# Nanobody variants against an MD-2-related lipid-recognition protein

The starting design is a 122-residue nanobody (VHH) that sits across strands and adjoining loops of its target, an MD-2-related lipid-recognition protein from Obtectomera. All structures and binding outcomes here are computed predictions, not measurements.

Target sequence: MAALHWLLLAALLGCTLAEEQAIFYNCEEASEAVCSVKEVRINPCNPNKKCIFKKGVNASISFDFEPNFASSKLVTTLYGPFDVEFDEMTNVDACQYTKCPTEPGKSQVLDYTLYIGKKLPQGTYTFKWKLWNPEETSQLCCFKTTIKIRK

Starting design: EVQLLESGGGEVQPGGSLRLSCAASGSTFSRHPMSWYRQAPGKQREWVSTIGVYGATDYAESVKGRFTISRDNAKNTLYLQMSSLRAEDTAVYYCARFDALSLVSGELFLYWGQGTLVTVKP

Folding the sequences together gives this model.
């Protein structure tokens, strides 16, 4: 009886190997009044430390955002050091990864999987995610997170 | 098509100053990080300074405190203010525009200017 109770509690408490909540920062060029990023989840990530990726693996990201604009079109770009664009993530159609159209004041989720190439230099990167209406570029959601790339 | 044209090089005495400019063509200057590199005779090209899209700057240790990078997005122009010049600063100076970094290959896609010669007389 006690052993079965513990197994059921462990199953309820540990049945999700979901993406871990990541520390993120607002972008200087973005306004929370236009779009608020609520939570960022990254896998793999250490829940108490930082997100550390090996080269040559996939990393998944999921983030909750509340746009205060309606748009049937959204694009996303991922930026690296000094805001250089990542080639594989420039002006990508975001409606394939989140709900479009957006509805002002309604929170929604974007889910994406990144491949981290074997030749990407190891180090600590500040990644910036932008998500915006390509027809009204002031309608912008943006956040930054820090990722360590290791061997 | 992206074209980068450096100017402002010349001969200068030790301790002197020069201001380099890099005029960029194309409609997207403001969306790209910009850098200065230099190549002394017989040496490999070395990084000097970078300025980000939103103005964050970084410098090689050998030029910190003497060189200042800046940009004017309205004029599509990158600058390098050089002061306290030394003989070892003699080189061809190149501007570069960083277009993209590959997550897959780690390759940095960039465009180079033609260079401008700076000579610091002994």
């Amino acid at each position: 009886m006690a052993a079965l109770h513990w197994l059921l509690l462990a199953a309820l408490l540990g049945c999700t190997l979901a993406e871990e909540q990541a520390i993120f920062y607002n972008c200087e060029e973005a306004s929370e009044a236009v779009c608020s990023v609520k939570e960022v989840r990254i896998n793999p990530c250490n829940p108490n430390k930082k997100c550390i990726f090996k080269k040559g693996v996939n990393a998944s990201i999921s983030f909750d955002f509340e746009p205060n604009f309606a748009s049937s079109k959204l694009v996303t770009t991922l930026y690296g050091p000094f805001d250089v664009e990542f080639d594989e993530m420039t002006n990508v159609d975001a409606c394939q990864y989140t709900k479009c159209p957006t509805e002002p004041g309604k929170s929604q989720v974007l889910d994406y999987t990144l491949y981290i190439g074997k030749k990407l230099p190891q180090g600590t990167y500040t990644f910036k995610w932008k998500l915006w209406n390509p027809e009204e570029t002031s309608q912008l959601c943006c956040f930054k997170t820090t990722i360590k790339i290791r061997k | 098509e992206v074209q980068l044209l450096e100017s402002g090089g010349g001969e200068v005495q030790p301790g002197g100053s020069l201001r380099l400019s890099c005029a960029a063509s194309g409609s997207t200057f403001s969306r790209h990080p910009m850098s200065w590199y230099r190549q002394a005779p017989g040496k490999q090209r070395e990084w000097v300074s970078t300025i980000g899209v939103y103005g964050a700057t970084d410098y090689a240790e050998s030029v910190k405190g003497r060189f200042t990078i800046s940009r004017d997005n309205a004029k599509n122009t990158l600058y390098l203010q050089m002061s306290s010049l030394r003989a070892e600063d003699t080189a061809v100076y190149y501007c570069a525009r960083f277009d993209a970094l590959s997550l897959v290959s780690g390759e940095l896609f960039l465009y180079w200017g033609q260079g401008t010669l700076v000579t610091v007389k002994p």

Numbering runs sequentially along each chain and follows no antibody scheme. The binder mainly covers target F82 to E88, a stretch that mixes hydrophobic and acidic side chains. Binder P33 in CDR1 and T50, A56 and D58 in CDR2 gather around target F82. Binder V53 and Y54 lie against target D83, and binder R31 forms a salt bridge with target E85.

In CDR3, binder L101 pairs its backbone with those of target E85 and D87, and binder L103 does the same with target G117. Target E88 is hydrogen-bonded to binder S102 and to the backbone of L103 and V104.

## 1. S105->T

When S105->T is introduced in CDR3, the predicted complex is about as tight as before. Serine and threonine both only graze target K119, so the added methyl group seems to have little to act on. The starting design is kept.

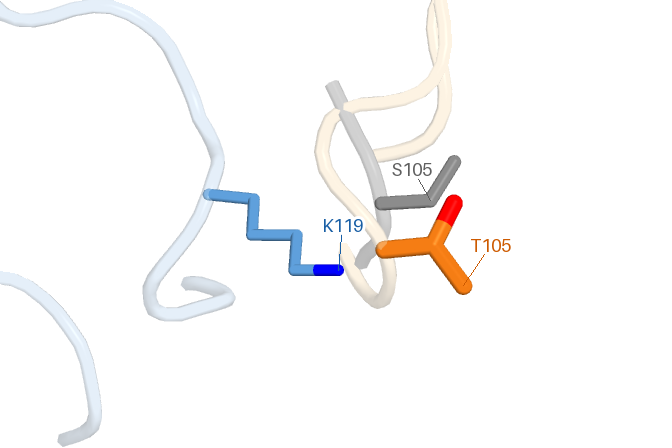
Binder S105->T near target K119, with the old side chain in gray, the new one in orange and the target in blue. Throughout, dashed lines are the polar contacts of just the one model drawn; a bond that most other predictions lack is treated as absent in the text.

## 2. A100->K

The A100->K mutant is predicted to engage the target more strongly than the starting design does. Alanine at this CDR3 position rests against target D87. Lysine keeps that contact and adds a salt bridge to target E85. Elsewhere, binder F98 comes to lie on target V84, while binder A56 leaves target F82. A long, positive side chain plausibly suits this acidic stretch, and K100 is carried forward.

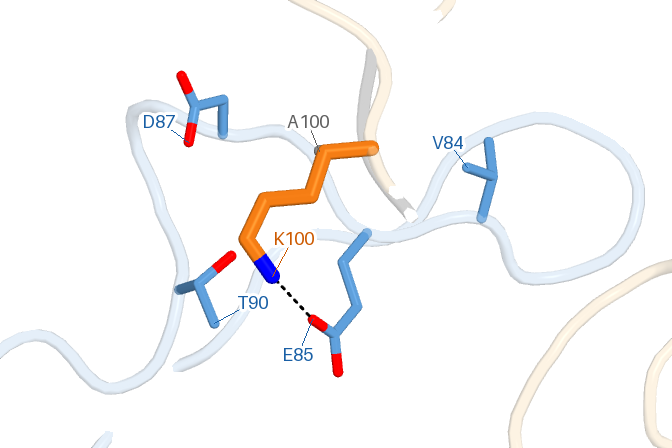
Binder A100->K with target V84, E85, D87 and T90.

## 3. S105->T

Set against the best design so far, which now carries K100, the S105->T mutant is expected to bind about the same. Either side chain merely brushes target K119 and L120 at the edge of the interface. Serine stays.

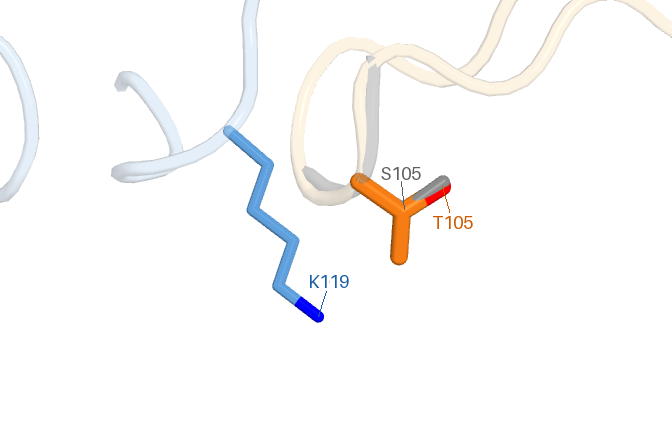
Binder S105->T beside target K119.

## 4. L101->I

The L101->I mutant, modelled with the target, appears to be a weaker binder than the best design so far. Like leucine, isoleucine at this CDR3 position lies on target V84 and F86 and keeps the backbone pairing with E85 and D87. The neighbouring binder K100, however, switches its salt bridge from target E85 to D87. Branching next to the backbone may fit this closely paired segment less well. L101 is retained.

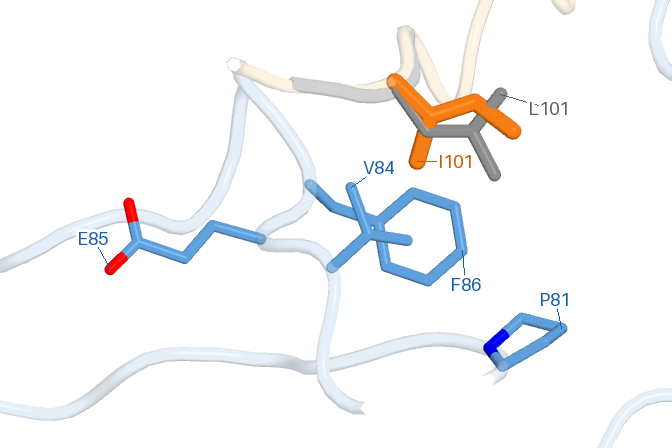
Binder L101->I with target P81, V84, E85 and F86.

## 5. V104->I

With V104->I in CDR3, the binder roughly matches the best design so far in predicted binding. Isoleucine preserves the backbone hydrogen bond and packing with target E88 but loses valine's contact with target Y115. This suggests that the Y115 contact matters little. Valine stays.

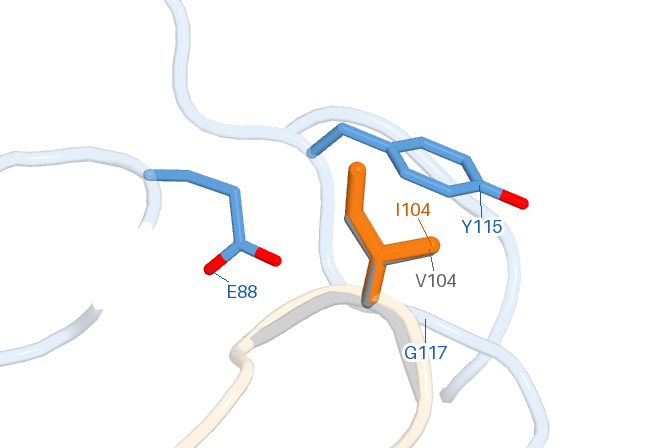
Binder V104->I with target E88, Y115 and G117.

## 6. T50->F

When T50->F is introduced in CDR2, the computed complex is far weaker than that of the best design so far. Phenylalanine touches target F82, as threonine does, but other contacts open up. Binder Y54 loses target D83, binder D58 loses target F82, and binder L101 loses target V84. The ring is probably too bulky and props the surfaces apart. The substitution is dropped.

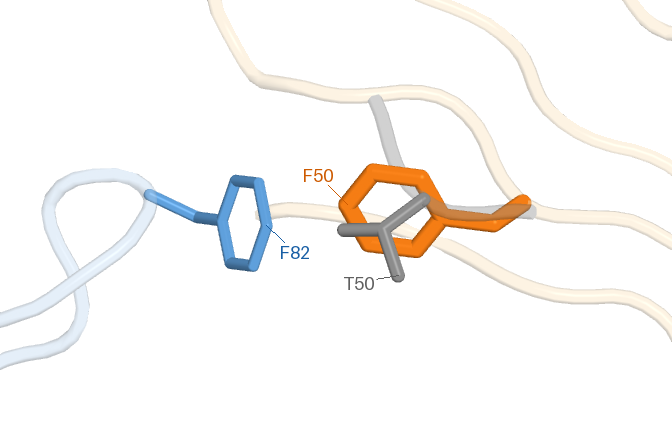
Binder T50->F next to target F82.

## 7. S102->H

The S102->H mutant is predicted to engage the target far less strongly than the best design so far. Serine at this CDR3 position hydrogen-bonds to target E88. The mutant cannot be placed reliably on the target, so its contacts are unknown. One inference is that a ring does not fit where E88 comes so close to the binder's backbone. S102 is kept.

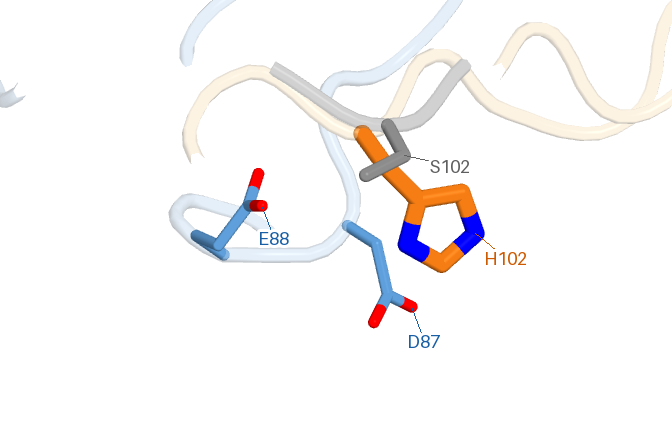
Binder S102->H with target D87 and E88.

## 8. S102->K

Compared with the best design so far, the S102->K mutant is expected to bind far more weakly. A positive charge might seem a good replacement for serine's hydrogen bond to target E88, yet no dependable bound structure emerges. Taken with the histidine result, this suggests that small size and hydrogen-bond geometry count for more here than charge. Serine again stays.

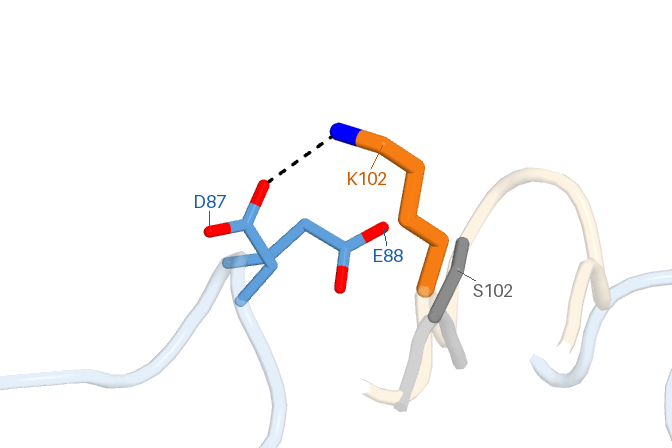
Binder S102->K with target D87 and E88.

## 9. D58->F

Modelled in the complex, the D58->F mutant looks like a weaker binder than the best design so far. Both side chains at this CDR2 position rest against target F82, and in the mutant binder F98 reaches F82 too. The contacts do not explain the decline, but more aromatic contact is evidently no guarantee of improvement. D58 is retained.

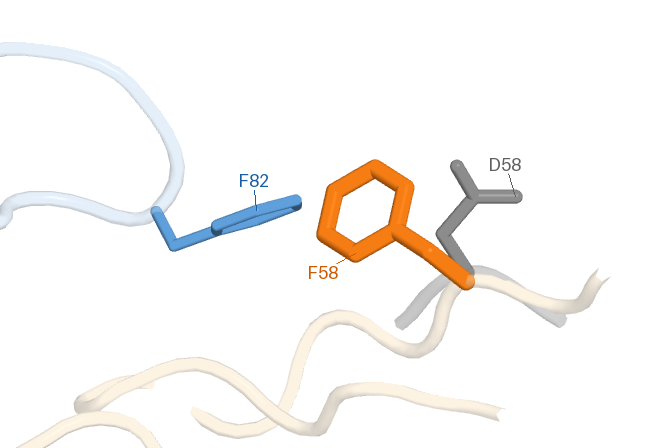
Binder D58->F next to target F82.

## 10. K100->S

With K100->S in place, predicted binding falls far short of the best design so far. Serine hydrogen-bonds to target D87 but gives up lysine's packing there and its salt bridge to target E85. Binder F98 also loses target V84. A short, neutral side chain apparently cannot replace lysine's reach and charge, and K100 stays.

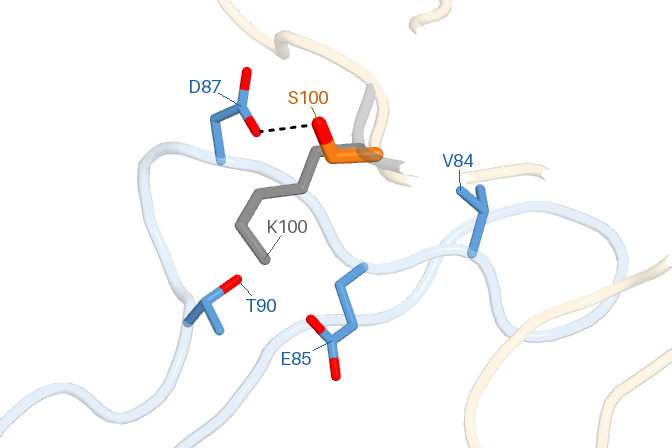
Binder K100->S with target V84, E85, D87 and T90.

## 11. K100->F

When K100->F is introduced, the predicted complex is much weaker than that of the best design so far. The mutant has no trustworthy placement from which to read contacts. Phenylalanine cannot form lysine's salt bridge, and its rigid, nonpolar ring is probably a poor neighbour for target E85 and D87. Lysine is kept.

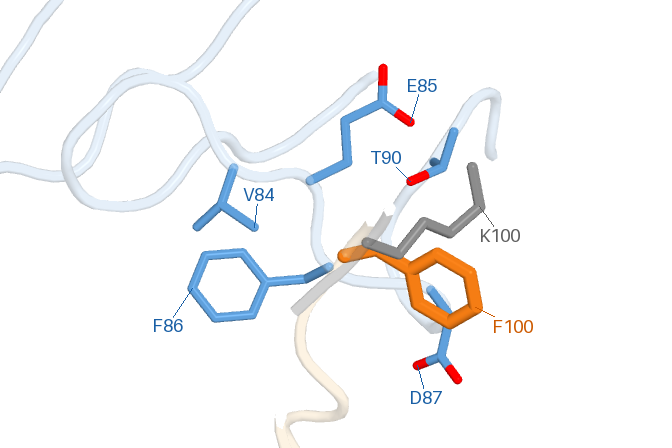
Binder K100->F with target V84, E85, F86, D87 and T90.

## 12. D99->V

The D99->V mutant is computed to engage the target less strongly than the best design so far. Both residues make only glancing contact with target V84, so the interface offers no clear explanation. Aspartate may instead help CDR3 hold its shape. D99 remains.

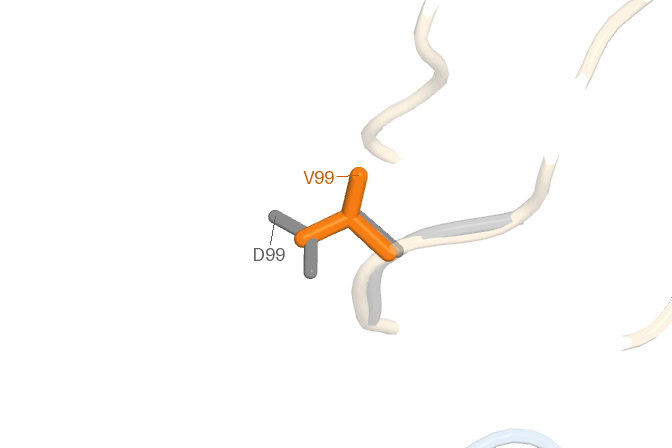
Binder D99->V, with no target residue close enough to be drawn.

## 13. F98->I

Against the best design so far, the F98->I mutant is predicted to bind more tightly. This residue near the start of CDR3 lies on target V84 both before and after the substitution, so the contacts alone do not account for the gain. A smaller aliphatic side chain may simply fit the valine more comfortably. I98 is carried forward alongside K100.

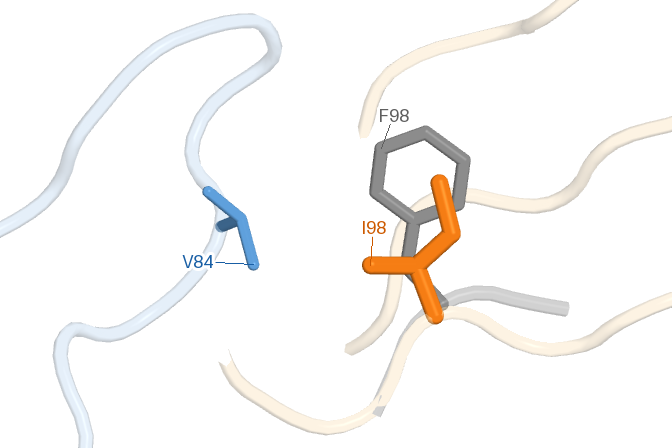
Binder F98->I next to target V84.

## 14. S105->T

The S105->T mutant, now modelled with I98 and K100 present, seems to bind about as well as the best design so far. Serine skims target K119, and threonine skims L120 as well, but neither makes substantial contact. The substitution is not kept.

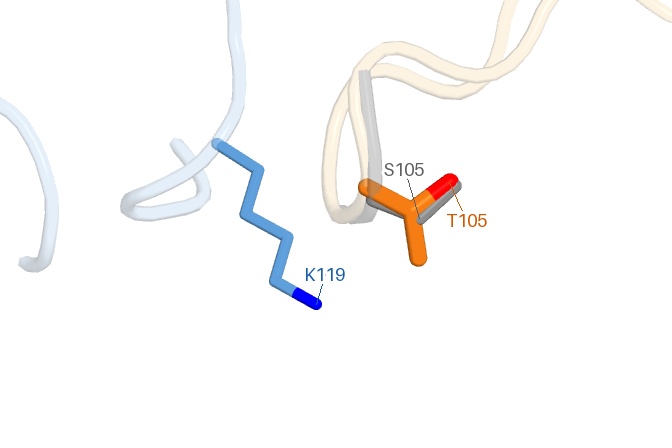
Binder S105->T shown with target K119.

## 15. T50->I

With T50->I in place, the binder outperforms the best design so far in predicted binding. Position 50 still meets target F82, and binder Y54 gains a hydrogen bond to target E29. Isoleucine keeps threonine's branched shape while replacing its hydroxyl with hydrocarbon. That probably suits the target's aromatic ring without the crowding inferred for phenylalanine. I50 is carried forward.

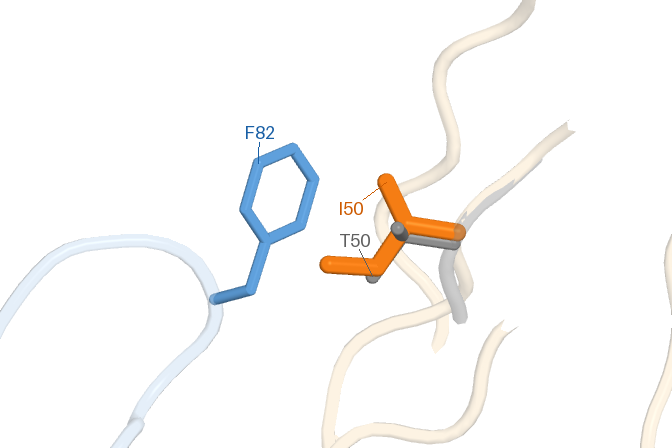
Binder T50->I next to target F82.

## 16. G106->R

When G106->R is introduced in CDR3, the computed complex is far weaker than that of the best design so far. Glycine lies just within reach of target K119, L120 and P121, whereas the mutant's position on the target is uncertain. Arginine may lack room, be repelled by K119, or disturb a backbone shape that needs glycine. G106 stays.

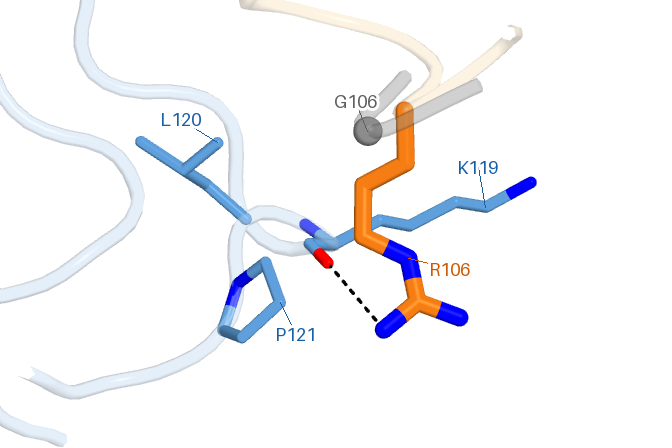
Binder G106->R with target K119, L120 and P121.

## The final design and what the target wants

The best design overall combines T50->I, F98->I and A100->K, and is predicted to bind far better than the starting design.

Final design: EVQLLESGGGEVQPGGSLRLSCAASGSTFSRHPMSWYRQAPGKQREWVSIIGVYGATDYAESVKGRFTISRDNAKNTLYLQMSSLRAEDTAVYYCARIDKLSLVSGELFLYWGQGTLVTVKP

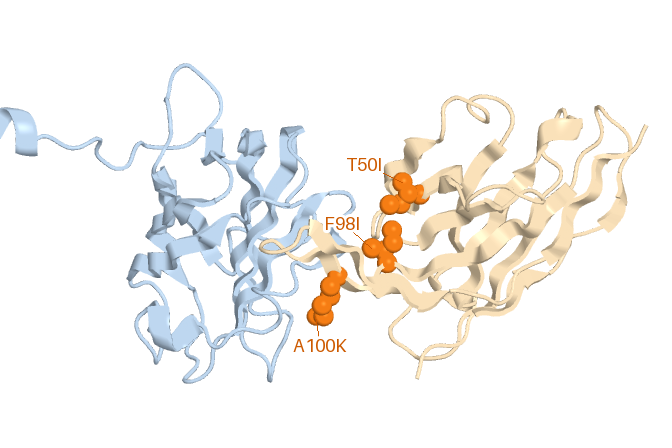
The whole final complex, with the target in pale blue, the binder in pale orange and the side chains that differ from the start as orange spheres.

The final interface is confidently modelled and still centres on target F82 to E88. Binder P33, I50, A56 and D58 surround target F82, and binder Y54 hydrogen-bonds to target E29 and K130. Binder L101 and L103 supply backbone pairing and cover target F86, with L103 also reaching target L114 and I116.

Against the target's hydrophobic residues, the predictions favor medium-sized aliphatic side chains: isoleucine at binder positions 50 and 98, and leucine at 101. Against its acidic residues, they favor serine at 102 for the hydrogen bond to target E88, and lysine at 100. In the final model K100 rests on target D87, and neither it nor binder R31 retains a salt bridge to target E85. Lysine's advantage may therefore come from reach and general charge complementarity more than from a fixed ion pair.

Conservative substitutions at binder positions 104 and 105 make little predicted difference. The predictions favor keeping binder D58, D99 and G106, and avoiding phenylalanine at 50 or 100, isoleucine at 101, and large side chains at 102.